Side-chain changes in a minibinder for a Myxococcota response regulator

The target is a response regulator transcription factor from Myxococcota, possibly a single domain of it: MVEVRRARVALVDDHPLFRQGLAVALRREDDLEVVGDVGSAAEALELASQVAIDIAVVDVLMPTTSGISLASELHERQPGCKVLGLSVIDDPGLIADMFRAHACGFASKTQEVSEILDAIRQVLGGLRYLPPRVSRDAVEAELATTPSHPMERLTRREREVFELLIRGNSNDEVATKLFISRRTVETHRQRIMRKLSAHSLAQMQRVAARYGGLEH

The starting design is a helical minibinder of 94 residues: SAMERFRARLIDFYRRNFAVQFELLDILIEDAGPDVSDRDLQEIRDEGDRDYRSGVAAIRRVRTRAEGNRLLARLISEVQERLSRFFERQKAAQ

Predicted starting complex, target first:
Amino acid sequence: MVEVRRARVALVDDHPLFRQGLAVALRREDDLEVVGDVGSAAEALELASQVAIDIAVVDVLMPTTSGISLASELHERQPGCKVLGLSVIDDPGLIADMFRAHACGFASKTQEVSEILDAIRQVLGGLRYLPPRVSRDAVEAELATTPSHPMERLTRREREVFELLIRGNSNDEVATKLFISRRTVETHRQRIMRKLSAHSLAQMQRVAARYGGLEH
Amino acid sequence: SAMERFRARLIDFYRRNFAVQFELLDILIEDAGPDVSDRDLQEIRDEGDRDYRSGVAAIRRVRTRAEGNRLLARLISEVQERLSRFFERQKAAQ
Repeated sequence: MVEVRRARVALVDDHPLFRQGLAVALRREDDLEVVGDVGSAAEALELASQVAIDIAVVDVLMPTTSGISLASELHERQPGCKVLGLSVIDDPGLIADMFRAHACGFASKTQEVSEILDAIRQVLGGLRYLPPRVSRDAVEAELATTPSHPMERLTRREREVFELLIRGNSNDEVATKLFISRRTVETHRQRIMRKLSAHSLAQMQRVAARYGGLEH
Repeated sequence: SAMERFRARLIDFYRRNFAVQFELLDILIEDAGPDVSDRDLQEIRDEGDRDYRSGVAAIRRVRTRAEGNRLLARLISEVQERLSRFFERQKAAQ
């Protein structure tokens, strides 16, 4: 007697239509079980503390939380949890950052639902998935360069300063809002610039645009 | 030029994502959703098409990759919000 065990899928996406529609599609499959569909990284980590997850489908560019950071955290808490990144932006550098965070595949929100289901099954089967329109060589080139997501290199304090600076706050305004000295803000600014390899506000804003640091 | 190719790529992503979002709406309505009149379905589709065309025009005017990525993310979020509100309104009317 062989029982078919359904793979346990978690969906993490703050876009309700996409999350709910994909959940319906997943529940129609007899080899998959949705153990949670949540809108935030915090909810995903809470779910992971309560149930085993075979694969988490994680929106990479969530407005309030990095999907890259979540992938790393899930890997640490449940090493058997595979992560499939999901994004409308398929930049090879972003994909490489997800793989450095231990993601097992990357799919595009431009792919049909059936293609996303196929990606889930390939990752569960141990294959590294990439969207058909993404160059494998381009991703490998990014993996061979200086690693790690730039935003992960920032401390919590540095991230707070960074987010205020890219929204156009002056050093004095940052100091006021965070209740620290202007000298402390300048120290954080210099550290941020070094860690991000960003030597101007414009360069910092480019990092934020690529990794979603300007919104919610 | 590289920038023209980038804009074309953004438009292609936007178009495909726009189509997928309507596919997801259809899935939700079919599964356990409200009865939605043909008129209401046509209205949300027509509104979506007008906004899509406006979004494509905006993409054609971006001058940097950073600007383009931010715009694409915003346009996609706007489609999502519009369709989600439509679905919730249809549910509430039932």

The site combines a largely nonpolar helical surface, including target L17, F18, G21 and V24, with loops carrying target H15, V88, D90, T110 and R133. Binder helix 1 runs across both regions, while helix 3 meets target H15, L17 and V88. All structures and binding effects here are computed, with no experimental measurement behind them. Each design is made from and compared with the template, meaning the best design so far.

1. R9T and V20W, both in helix 1, are predicted to diminish binding greatly. Binder R9 only grazes target D90, and T9 makes no lasting contact. Where V20 rests on target T110, the much larger W20 reaches target F18, K109, E112, V113 and I116. Touching more residues need not mean fitting better: the indole may crowd this spot, although its effect cannot be separated from that of R9T. The starting design remains the template.

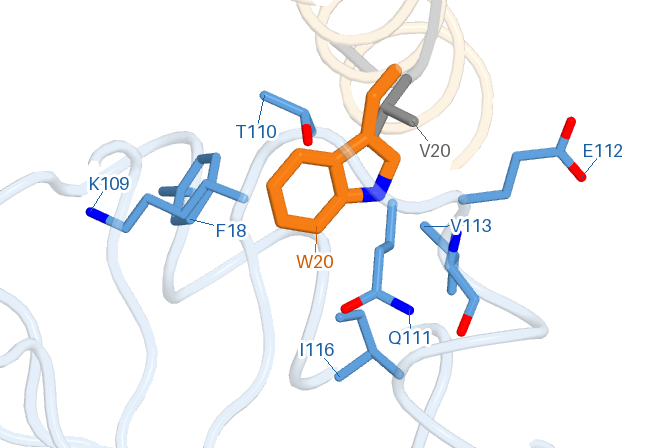
V20W beside target F18, K109, T110 and V113, with the old side chain gray, the new one orange and target residues blue. The close-ups each come from a single predicted structure, whose polar contacts are dashed; the text goes by what most predictions agree on, which may be fewer bonds.

2. With E23F and L28N in helix 1, the design is expected to be a far weaker binder. In the template, E23 lies against target V113, and L28 covers target L17, Q20 and G21. The variant cannot be placed reliably, so its contacts are unknown. A polar amide may be a poor substitute for leucine on this surface, or the new ring may not fit. Neither change is kept.

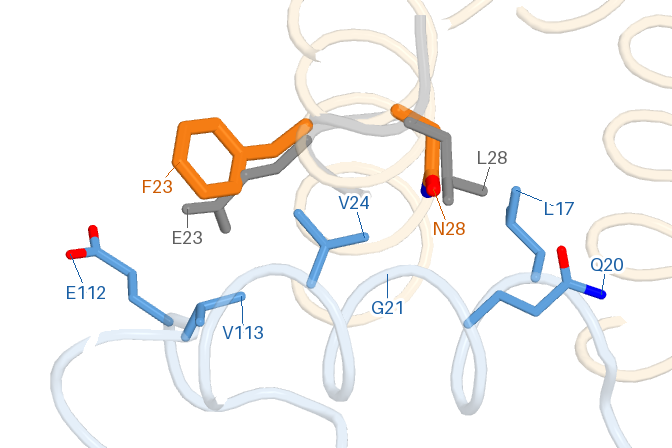
L28N and E23F overlaid on the template's pose, near target L17, Q20, G21 and V113.

3. The helix 1 pair D12W and R16T is expected to hurt. Binder D12 forms a salt bridge with target R133, which tryptophan replaces with simple packing. Binder R16 hydrogen bonds to target T110 and leans on both T110 and R133, whereas T16 keeps only the packing against T110. Binder V20 also leaves target T110. The lost polar interactions plausibly explain the cost, and the template stands.

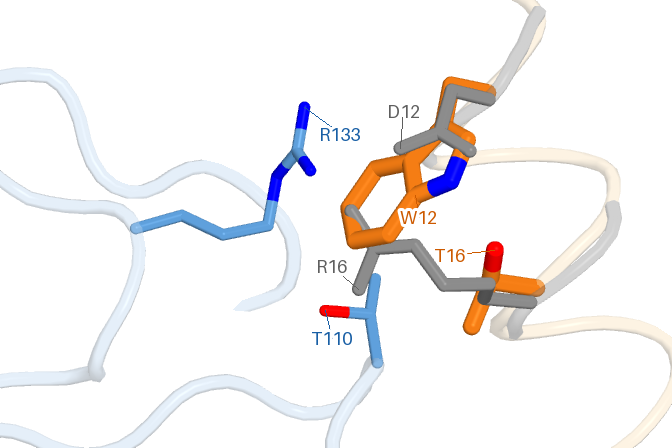
R16T and D12W with target T110 and R133.

4. Combining R16S with its neighbour N17T is predicted to be damaging. Serine still touches target T110 but loses the hydrogen bond and the reach to target R133, and V20 again loses its contact with target T110. Binder N17 skims target V88, K109 and T110, while T17 skims only the last. As in design 3, shortening residue 16 may be responsible, but a second change clouds the reading. Both are dropped.

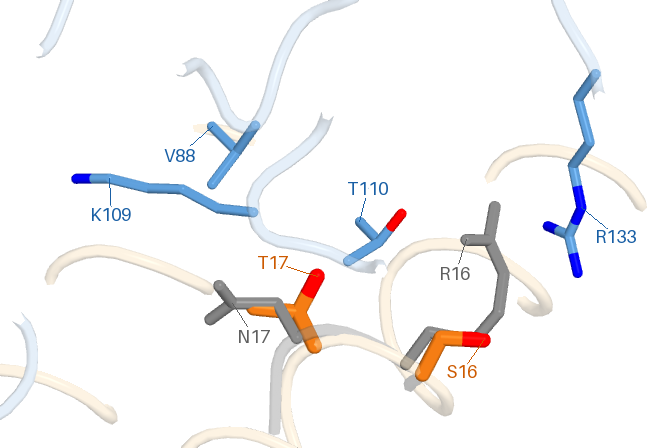
R16S and N17T among target V88, K109, T110 and R133.

5. In helix 3, R70V and Q80K are predicted to diminish binding. Residue 70 has no stable contact in either form, and K80 sits against target H15 just as Q80 does. The contacts do not explain the result, though a charged amine may suit this spot less well than a neutral amide. The template is unchanged.

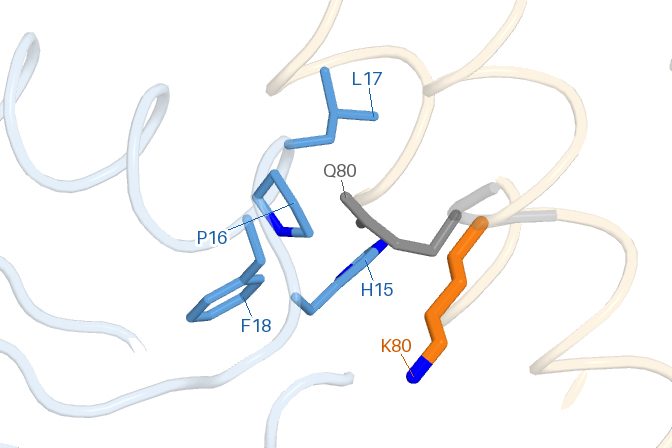
Q80K next to target H15, P16, L17 and F18.

6. R16Y with A66D gives what is expected to be a weaker binder. Tyrosine preserves the packing against target T110 and R133, but its hydrogen bond goes to R133 instead of T110, and the salt bridge from binder D12 to target R133 disappears. Residue 66, in helix 3, has no steady partner before or after. The rearranged polar contacts may outweigh any relief from separating two arginines, though A66D could also unsettle its helix. Neither carries forward.

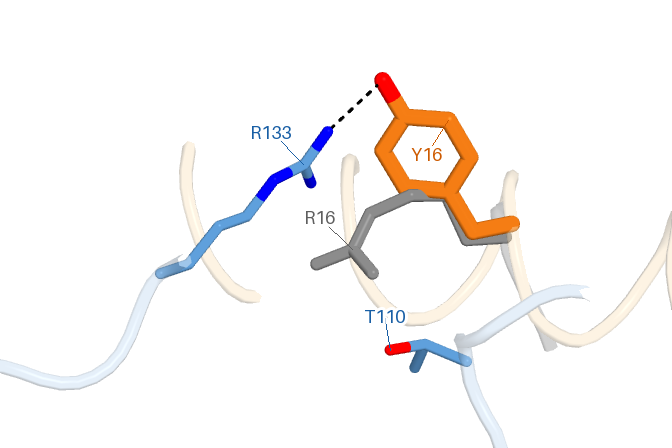
R16Y alongside target T110 and R133.

7. L25V in helix 1 and L83V in helix 3 are together expected to hurt. Both leucines touch target L17, but of the shorter valines only V83 does. The interface shifts: binder F87 meets target L17, I27 meets target G21, and R70 approaches the like-charged target R189, while F13 loses target D90 and I76 loses target V88. Valine's shorter reach and lower preference for helices could both contribute. The leucines stay.

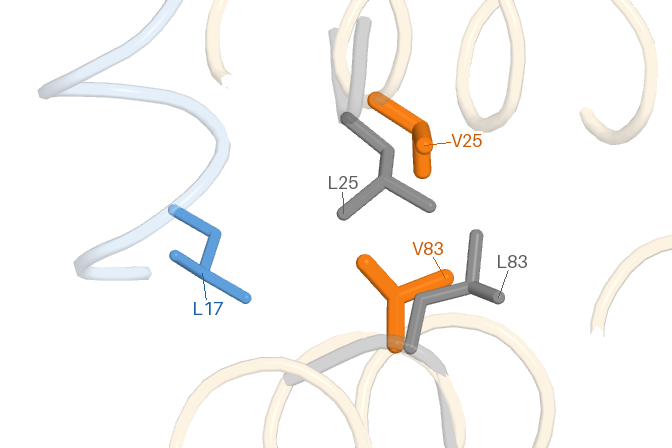
L83V and L25V around target L17, with the old binder overlaid on the new pose.

8. The adjacent changes E23D and L24P are predicted to be severely damaging. Template E23 contacts target V113, and L24 nestles against target F18 and G21; no trustworthy arrangement emerges for the variant. Proline lacks the backbone NH needed for helical hydrogen bonding, so a distorted helix 1 is a reasonable suspect, although E23D may add to the loss. Both are discarded.

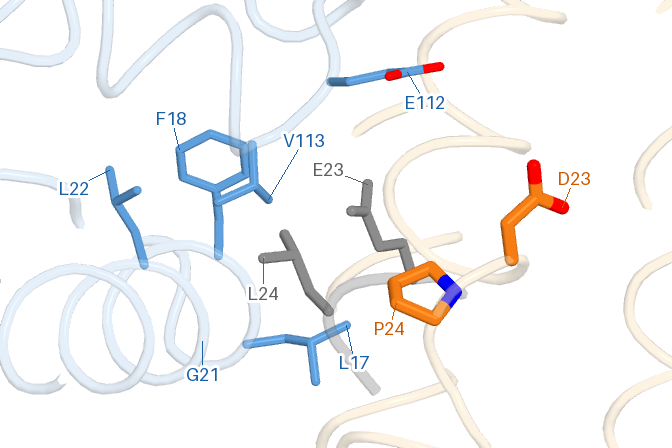
L24P and E23D superimposed on the template's pose, with target F18, G21, L22 and V113.

9. On its own, Q80I is predicted to diminish binding sharply. Isoleucine still lies against target H15, so the contact alone does not account for the drop. Glutamine offers a flexible arm ending in a hydrogen-bonding amide, which may fit where the target's loop enters its helix in a way that a branched hydrocarbon cannot. The template keeps Q80.

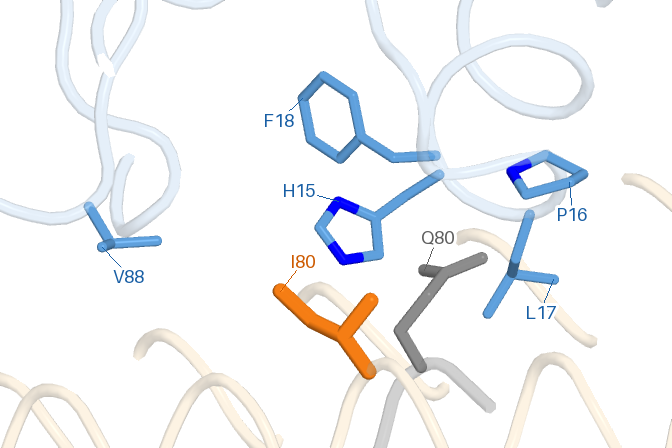
Q80I near target H15, P16, L17, F18 and V88.

10. D38E, in helix 2, is predicted to be tolerated, leaving binding about the same. Neither acid engages the target steadily, and the charge is conserved. Binder V20 loses its contact with target T110 here too, which suggests that this loss alone does not explain designs 3 and 4. The change is not adopted.

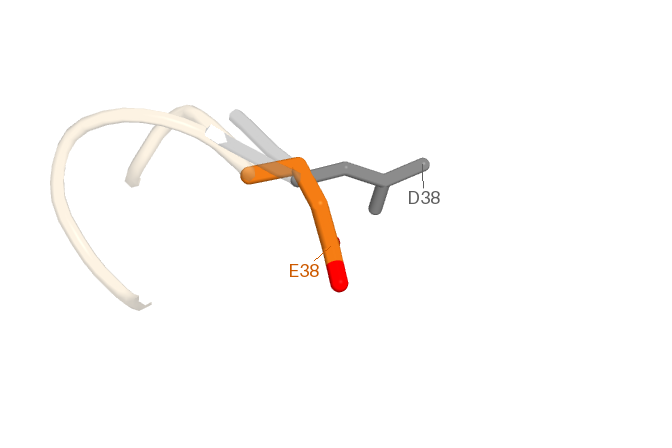
D38E, with no target residue near enough to be drawn.

11. L28I is expected neither to help nor to hurt. Isoleucine covers target L17, Q20 and G21, as leucine does. This part of helix 1 apparently accepts either shape of a medium-sized nonpolar side chain. With nothing gained, the template retains L28.

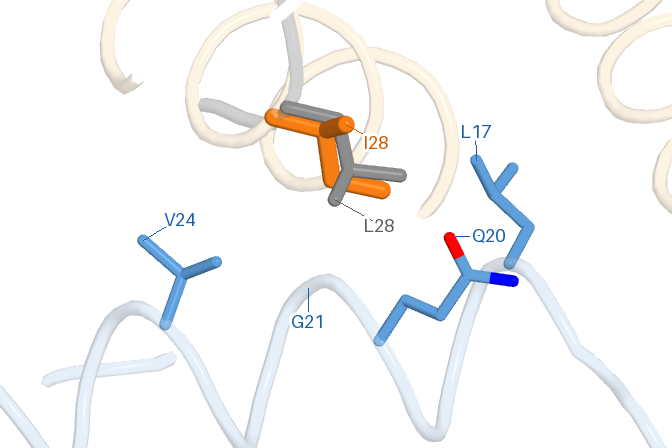
L28I facing target L17, Q20, G21 and V24.

12. A design carrying L25G and Q80N is expected to be a weaker binder. Glycine, lacking a side chain, barely reaches target L17, and the shortened amide of N80 only brushes target H15. Binder L28 also loses target L17, while F87 picks it up. Reduced reach at either changed position could be responsible, as could glycine's tendency to loosen a helix. Neither change is retained.

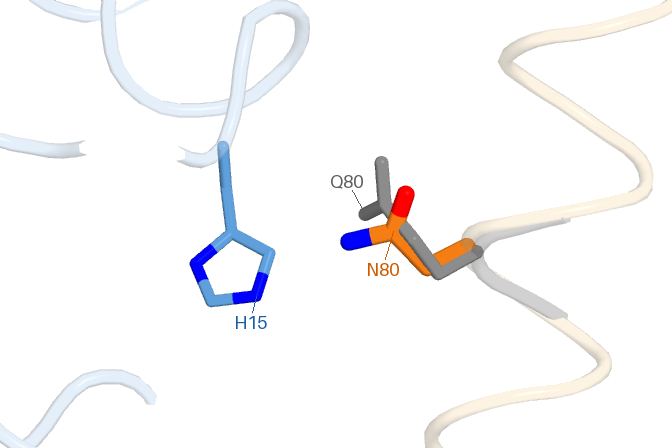
Q80N and target H15, with the old binder superimposed on the new pose.

13. F13K, in helix 1, is predicted to boost binding. Phenylalanine lies against target V88, D90 and T110, placing a nonpolar ring beside an acid. Lysine keeps the packing against target T110 and forms a salt bridge with target D90. That charge pairing probably more than repays the lost contacts, which include that of V20 with target T110. This design becomes the template.

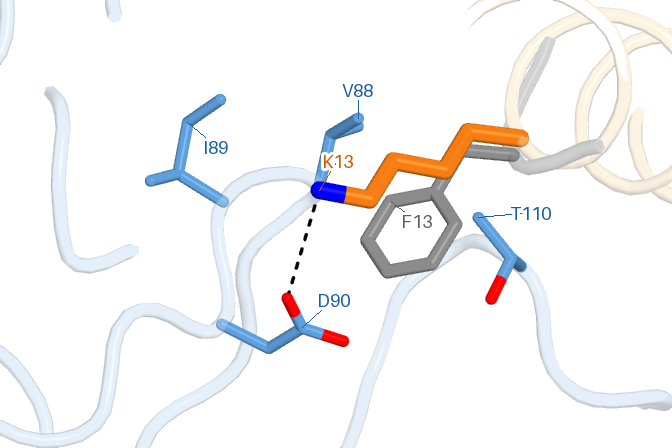
F13K among target V88, I89, D90 and T110.

14. Adding V20D and I27W to helix 1 is expected to hurt badly. In the current template, V20 touches target F18, and I27 touches target V24 and V113. The variant's position on the target is too uncertain to assign contacts. Burying a carboxylate beside a phenyl ring would be costly, and tryptophan may be too bulky for its place, but the two effects are not separated. The F13K template stands.

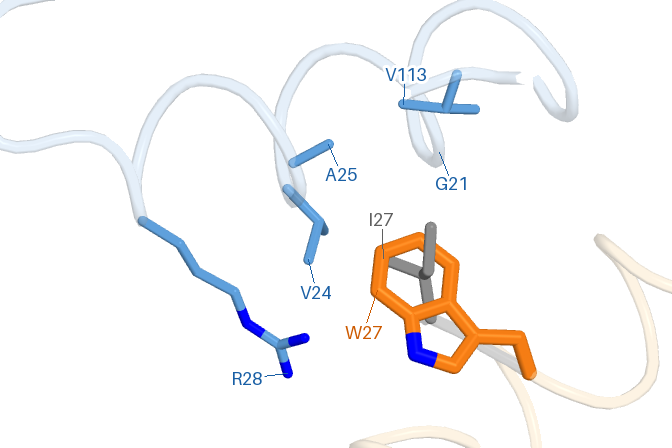
I27W near target G21, V24, A25, R28 and V113.

15. Y14L in helix 1 and S84M in helix 3 are jointly predicted to be advantageous. Residue 14 has no lasting target contact either way. Binder S84 hardly reaches target L17, whereas the longer, nonpolar methionine settles against target P16 and L17. Elsewhere, V20 gains target T110 and Q111, and binder Q21 gains target L17 as L25 loses it. Fuller coverage of this nonpolar patch is a plausible cause, though Y14L might act through the binder's own packing. Both changes join F13K in the template.

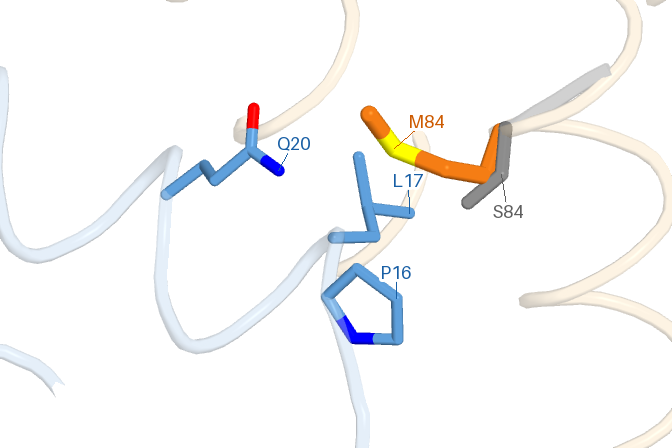
S84M beside target P16, L17 and Q20.

16. Two tyrosines, I27Y and I76Y, are predicted to be tolerated, with little net effect. In helix 1, Y27 keeps target V24 and V113 and adds target A25 and R28. In helix 3, Y76 keeps target V88, adds target H15 and K109, and hydrogen bonds to the latter. Binder L25 regains target L17, but K13 loses target T110, V20 loses target F18, and N17 loses a hydrogen bond to the backbone of target K109. Gains and losses may cancel, and both isoleucines stay.

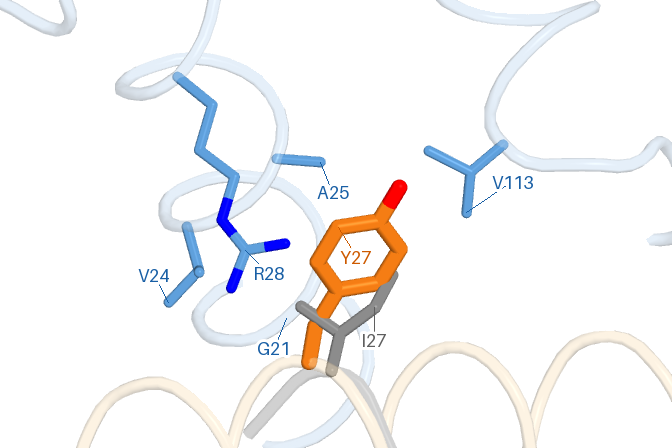
I27Y with target G21, V24, A25, R28 and V113.

17. N69Y, in helix 3, is expected to make no appreciable difference. Asparagine rests against target I89; tyrosine does too, and also touches and hydrogen bonds to target D91. The added bond may merely replace bonds to water. The template keeps N69.

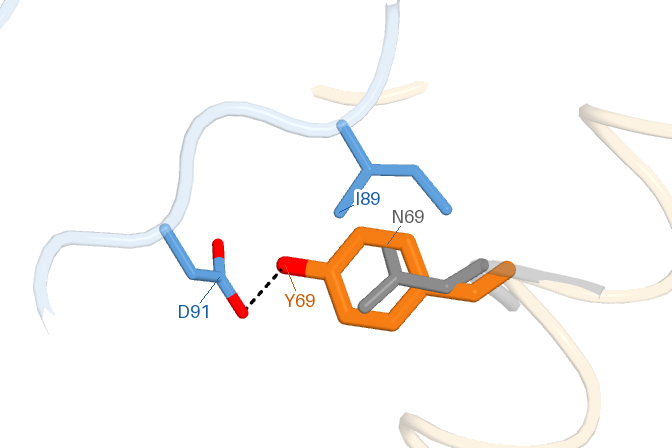
N69Y next to target I89 and D91.

The best design overall is design 15, which carries F13K, Y14L and S84M. It is expected to be a far stronger binder than the start, and its interface is modelled with confidence.

Its sequence is: SAMERFRARLIDKLRRNFAVQFELLDILIEDAGPDVSDRDLQEIRDEGDRDYRSGVAAIRRVRTRAEGNRLLARLISEVQERLMRFFERQKAAQ

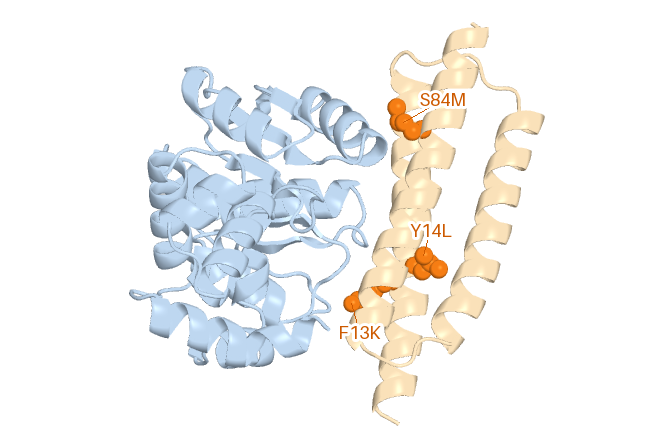
The whole final complex, with the target pale blue, the binder pale orange and side chains that differ from the start as orange spheres.

For this target, the predictions favor nonpolar coverage of the helical surface. Binder L24 sits among target L17, F18, G21, L22 and V113, flanked by V20, I27 and L28, while L83 and M84 close over target L17 from helix 3. Position 28 accepts leucine or isoleucine. Methionine is favored at 84, with the caveat that it appears only alongside Y14L.

Around that patch, the predictions favor specific polar partners. The clearest cases are lysine at 13, paired with target D90, and glutamine at 80, which in the final model hydrogen bonds to target H15 and to the backbone of target L17 and F18. Arginine at 16, bonded to target T110, also appears preferred, though that evidence comes from paired changes.

The predictions argue strongly against isoleucine at 80. With less certainty about the individual culprit, they also disfavor lysine or asparagine there, a bulky or acidic residue at 20, proline or glycine within helix 1, a polar residue at 28, and shortened leucines around target L17. Tyrosines at 27, 69 and 76 add contacts without improving predicted binding, so matching the local chemistry appears to matter more than enlarging the interface.